Interviewer: A lysine stands out at this site on the CoA-binding domain-containing protein, in a loop where both antibody chains meet it. The target sequence is: MQDLINEFISQKRFAIVGATDDPQKYGNEIFKNLRSRGYEVYPVNPRLKELEGSKCYPTLSDIPVKVDVVDIVVPPTVAEEVVKEAKRLGLECIWLQPGAESEAIVSFCQENGMKVVYNVCVMMN

The starting antibody Fv is: VH: DVKLQESGGGLVQPGGSLKLSCAASGFTFKNNQMSWVRQTPEKRLEWVAYIQIVGGFSYYPDTVKGRFTISRDNAKNTLYLQMNSLKEDTAMYYCARTAFFRANEPAMDVWGAGTTVTVSS VL: DIQMTQSPSSLSASLGGKVTITCKASQDIYGFLAWYQHKPGKGPRLLIHYADDLEPGIPSRFSGSGSGRDYSFSISNLEPEDIATYYCLQQDYLWTFGGGTKLEIK

How should I read what follows?

Designer: Every structure and binding effect here is computed, with no experimental measurement behind it. Numbering runs sequentially along each chain. Antibody residues carry VH or VL, and the rest, like that lysine, Lys25, belong to the target.

Interviewer: The first mutant is VH F101P, in CDR-H3. How does it fare?

Designer: It is predicted to be helpful and is carried forward. The phenylalanine has no stable target contact, and the proline only grazes Gly99. VH Phe57 gains contact with Lys32, while VL Trp95 loses its backbone hydrogen bond to Gln24. Proline may steady the loop, but the contacts explain little.

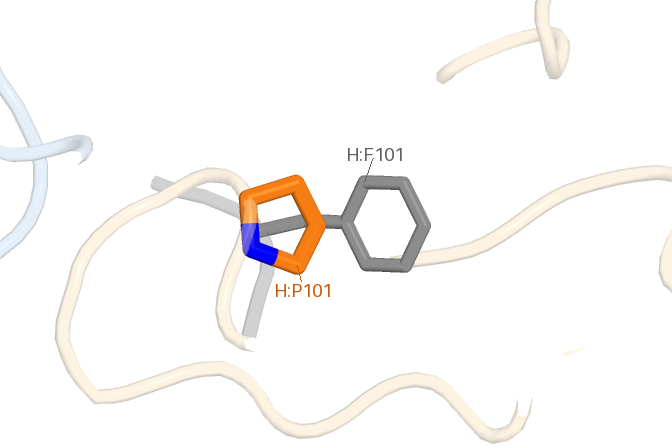
VH F101P is shown with the old side chain gray and the new orange; target residues, blue in close-ups, are too distant to appear here. Here and below, any dashes link polar atoms that lie close in one sampled model; the description keeps to bonds found in a majority of the models.

Interviewer: What about VH N104I, in the same loop?

Designer: That is predicted to be harmful. In the best design so far, the asparagine lies lightly against Gly18, Lys25, Tyr26, Gly27 and Val73. Isoleucine instead settles against Val73, Val74, Pro75, Gly99 and Ala100, while VH Phe100 loses Lys25 and VH Arg102 loses Pro75. Hydrophobic contact seems a poor substitute for an amide here.

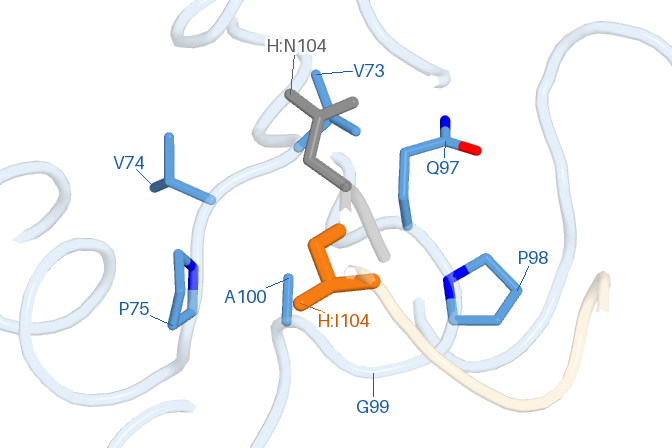
VH N104I is shown near Val73 to Pro75 and Gln97 to Ala100, with the old binder laid onto the new pose.

Interviewer: And VL L94I, in CDR-L3?

Designer: The prediction is harmless but no better, so leucine stays. Leucine skims Gln24, whereas isoleucine rests on Pro23. VL Trp95 regains its backbone hydrogen bond to Gln24, but VL Gln91 loses its own to Lys25, so the changes may cancel.

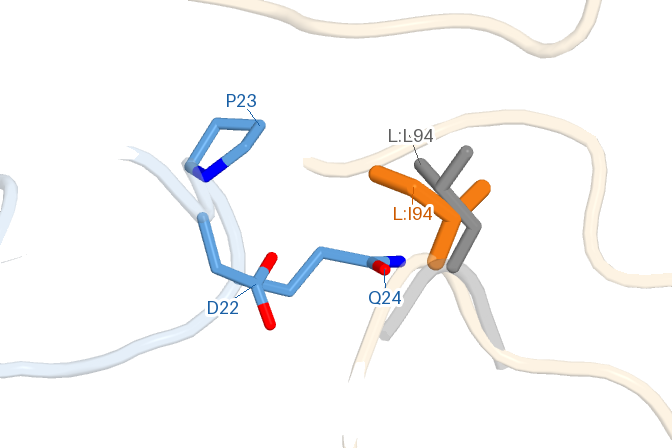
VL L94I is shown with Asp22, Pro23 and Gln24.

Interviewer: What does VL L94G do?

Designer: This replacement is predicted to be helpful and joins VH Pro101 in the best design so far. Glycine, like leucine, hardly meets Gln24, but neighboring VL Tyr93 now contacts and hydrogen-bonds to Asp21, and VH Ile53 leans on Glu29. Glycine's flexibility may let the loop place its neighbors better.

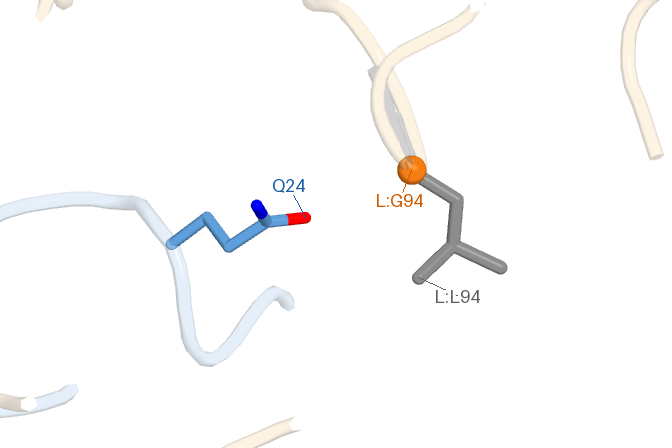
VL L94G is shown beside Gln24.

Interviewer: How about VH F57E, VH N104D and VL F32Y together?

Designer: The combination is predicted to be harmful and is dropped. VH Glu57 turns a faint contact with Lys32 into a salt bridge. However, VH Asn104 by now hydrogen-bonds to the backbone of Gly18, Tyr26, Gly27 and Val73, and aspartate gives that up to lie against Val74 and Pro75. VL Tyr32 also meets Lys25 more loosely than phenylalanine does. This mutant alone cannot assign the blame.

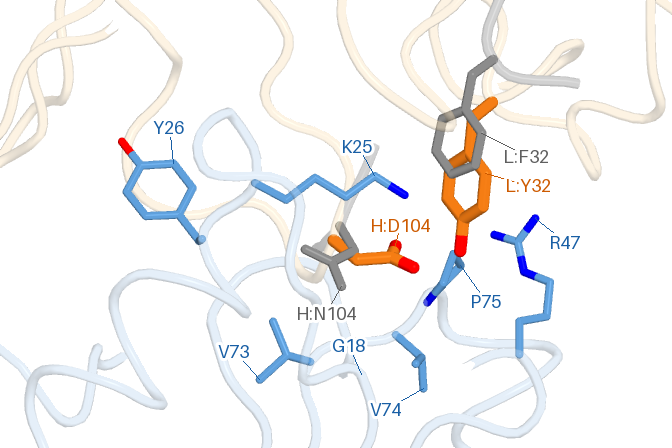
VH N104D and VL F32Y are shown with Gly18, Lys25, Tyr26, Arg47 and Val73 to Pro75.

Interviewer: What happens with VH Q52N, in CDR-H2?

Designer: It is predicted to be very harmful. Glutamine hydrogen-bonds to Asn28 and the Pro23 backbone while resting against Glu29. The mutant cannot be placed reliably on the target, so its contacts are unknown. Asparagine keeps the amide but is one carbon shorter, suggesting that reach matters.

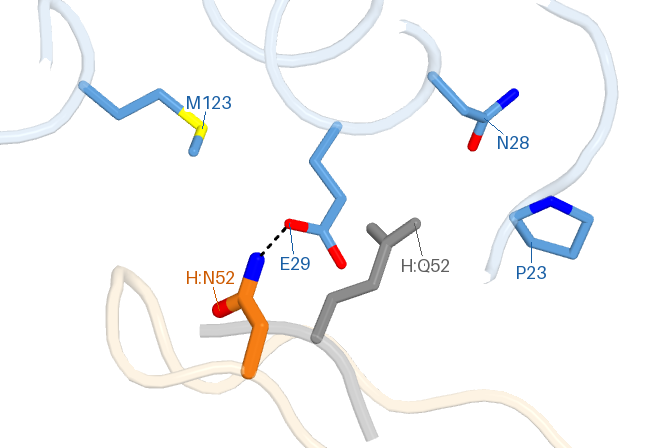
VH Q52N is shown with Pro23, Asn28, Glu29 and Met123.

Interviewer: And VH N104D by itself?

Designer: Strongly harmful, the prediction says, so asparagine stays. Its hydrogen bonds to the target backbone give way to contact with Pro75, and VL Phe32 and VL Gln91 lose their hold on Lys25. Asparagine's side chain can donate hydrogen bonds, which neither aspartate's nor isoleucine's can, and that plausibly explains why both fare worse.

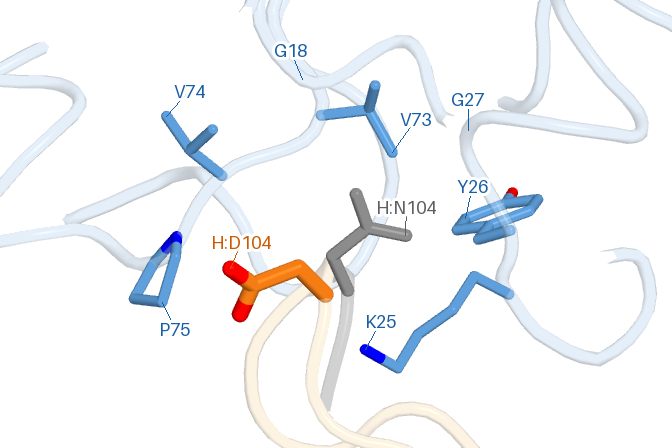
VH N104D is shown among Gly18, Lys25 to Gly27 and Val73 to Pro75.

Interviewer: What of VH F57I, in CDR-H2?

Designer: It is predicted to be harmless, with no real gain, and is not kept. Either side chain just brushes Lys32, as might be expected at the edge of an interface.

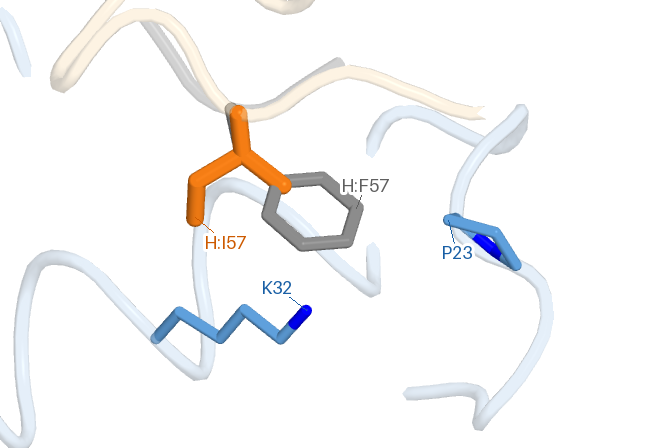
VH F57I is shown with Pro23 and Lys32.

Interviewer: How do VH P101N, VL F32Y and VL Q91S do together?

Designer: They are predicted to be helpful, and all enter the best design so far. VH Asn101 sits against Pro98, where proline only grazes Gly99. The ring at VL position 32 moves from Lys25 to Pro75. VL Ser91 gives up glutamine's backbone hydrogen bond to Lys25, lightly touching that residue and Asp22. Elsewhere, VH Gln52 gains a hydrogen bond to Lys32 and VH Gln33 meets Tyr26, though some CDR-H3 contacts disappear. The credit belongs to the set.

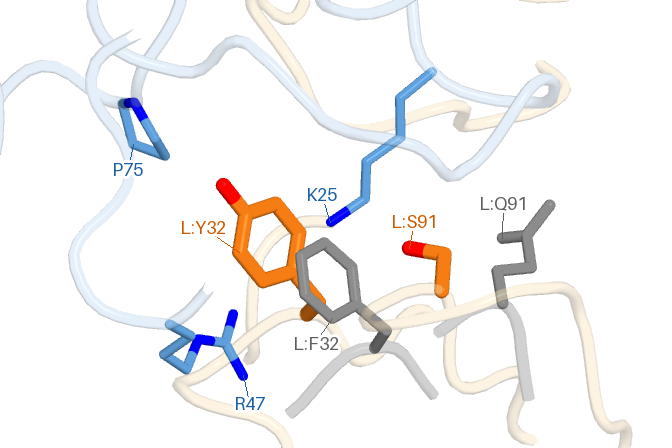
VL F32Y and VL Q91S are shown with Lys25, Arg47 and Pro75.

Interviewer: What about the reversions VL Y32F and VL S91Q, plus VL G94V?

Designer: That set is predicted to be harmful and is left behind. VL Phe32 loses Pro75 and scarcely reaches Lys25, while VL Gln91 is as loosely engaged as serine. VL Val94 lacks the backbone hydrogen bond that glycine now makes to Asp22, and VH Asn101 loses Pro98. Any of these losses could contribute.

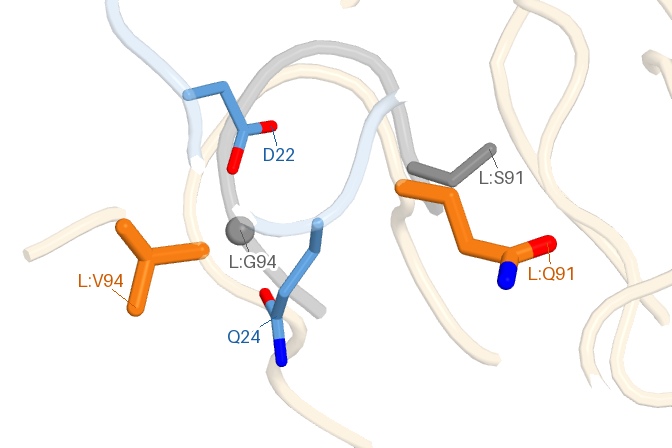
VL G94V and VL S91Q are shown with Asp22 and Gln24.

Interviewer: And VH Q33S, in CDR-H1?

Designer: The predicted effect is neutral, so glutamine remains. Serine preserves the contact and backbone hydrogen bond with Tyr26, as well as the hydrogen bond to Glu29. VH Tyr50 gains a bond to Glu29 as VH Gln52 loses its bond to Lys32. A shorter polar side chain apparently suffices.

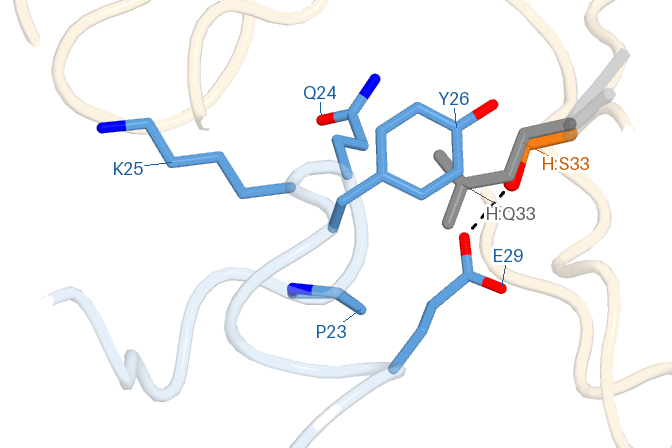
VH Q33S is shown with Pro23 to Tyr26 and Glu29.

Interviewer: How does VH Y50W, in CDR-H2, turn out?

Designer: It is predicted to be harmful. Tyrosine lies against Pro23 and Gln24, while tryptophan keeps Gln24 and hydrogen-bonds to the Pro23 backbone. However, VH Gln52 loses Lys32, VH Thr98 no longer presses against Tyr26, and VH Pro106 loses Gln24. The larger ring may displace its surroundings.

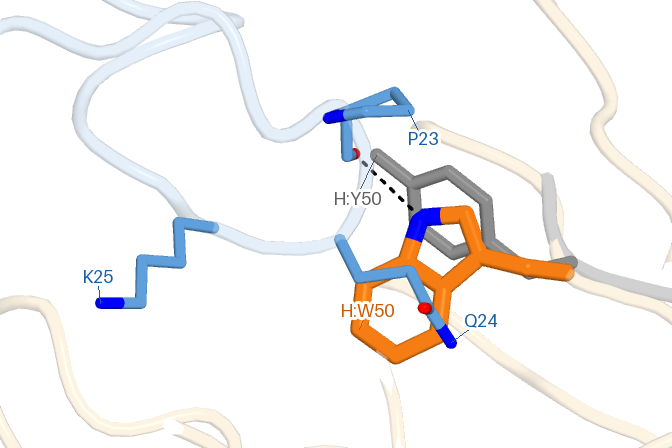
VH Y50W is shown with Pro23, Gln24 and Lys25.

Interviewer: What about VH P106E, in CDR-H3?

Designer: This too is predicted to be harmful. Proline rests on Gln24 and Lys25, whereas glutamate lies along Lys25 and Tyr26 and bonds to the Tyr26 backbone. VH Asn104 gains hydrogen bonds, but VH Thr98 loses Tyr26 and VH Gln52 loses Lys32. Glutamate may compete for Tyr26 or loosen the loop.

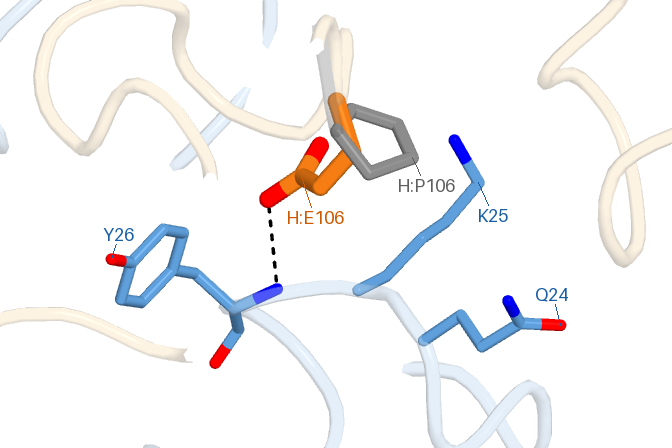
VH P106E is shown with Gln24, Lys25 and Tyr26.

Interviewer: And VL Y30R, VL D92N and VL G94W together?

Designer: The predicted effect is severely harmful. Beforehand, VL Tyr30 in CDR-L1 leans on Arg47, VL Asp92 forms a salt bridge with Arg47 and a backbone hydrogen bond to Lys25, and VL Gly94 bonds to Asp22. No trustworthy arrangement emerges for the mutant. Removing an acid and adding a positive charge near Arg47 could be unfavorable, as could tryptophan's bulk, but their effects cannot be separated.

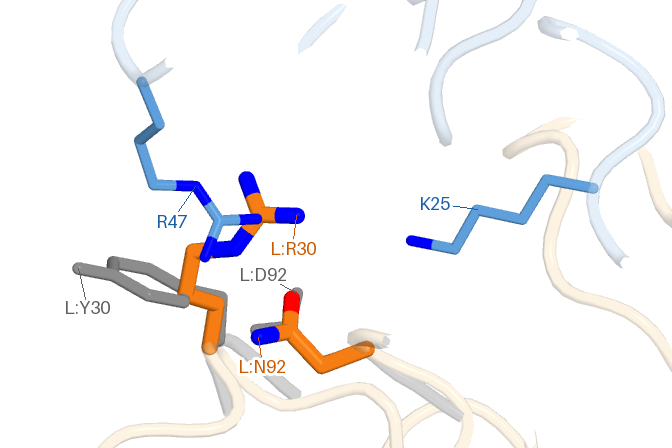
VL Y30R and VL D92N are shown with Lys25 and Arg47, with the mutant laid onto the earlier design's pose.

Interviewer: Which design comes out best overall?

Designer: The one carrying VH F101N with VL F32Y, VL Q91S and VL L94G. It is predicted to be far better than the start, with a confidently modelled interface. Its sequence is: VH: DVKLQESGGGLVQPGGSLKLSCAASGFTFKNNQMSWVRQTPEKRLEWVAYIQIVGGFSYYPDTVKGRFTISRDNAKNTLYLQMNSLKEDTAMYYCARTAFNRANEPAMDVWGAGTTVTVSS VL: DIQMTQSPSSLSASLGGKVTITCKASQDIYGYLAWYQHKPGKGPRLLIHYADDLEPGIPSRFSGSGSGRDYSFSISNLEPEDIATYYCLQSDYGWTFGGGTKLEIK

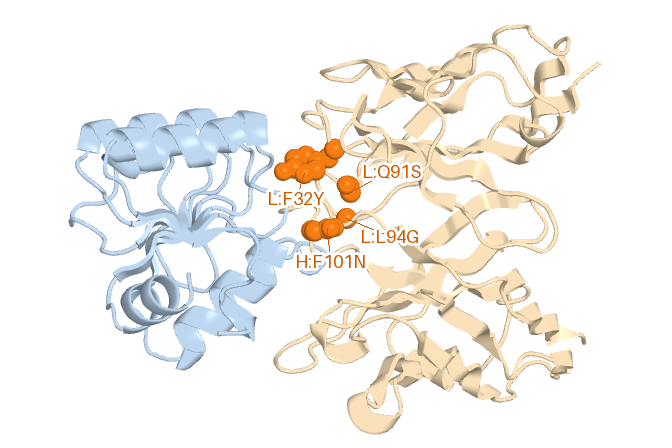
The final complex is shown with the target pale blue, the binder pale orange and side chains that differ from the start as orange spheres.

Interviewer: So what does this target want from a binder?

Designer: The predictions favor amides that reach its exposed backbone: VH Asn104 at Gly18, Gly27 and Val73, and the longer VH Gln52 at Pro23, where it also bonds to Asn28. They favor VH Tyr50 and VH Pro106 against the stretch from Pro23 to Lys25, and flexible VL Gly94 beside VL Tyr93, near Asp21 and Asp22. VH Asn101, VL Tyr32 and VL Ser91 are supported only as a group, as is keeping aromatic VL Tyr30 and acidic VL Asp92 at Arg47. VH position 33 tolerates serine, and VH position 57 isoleucine.

They argue against shortening VH Gln52, making VH Asn104 acidic or hydrophobic, enlarging VH Tyr50, or exchanging VH Pro106 for glutamate, even when the replacement brings a new hydrogen bond.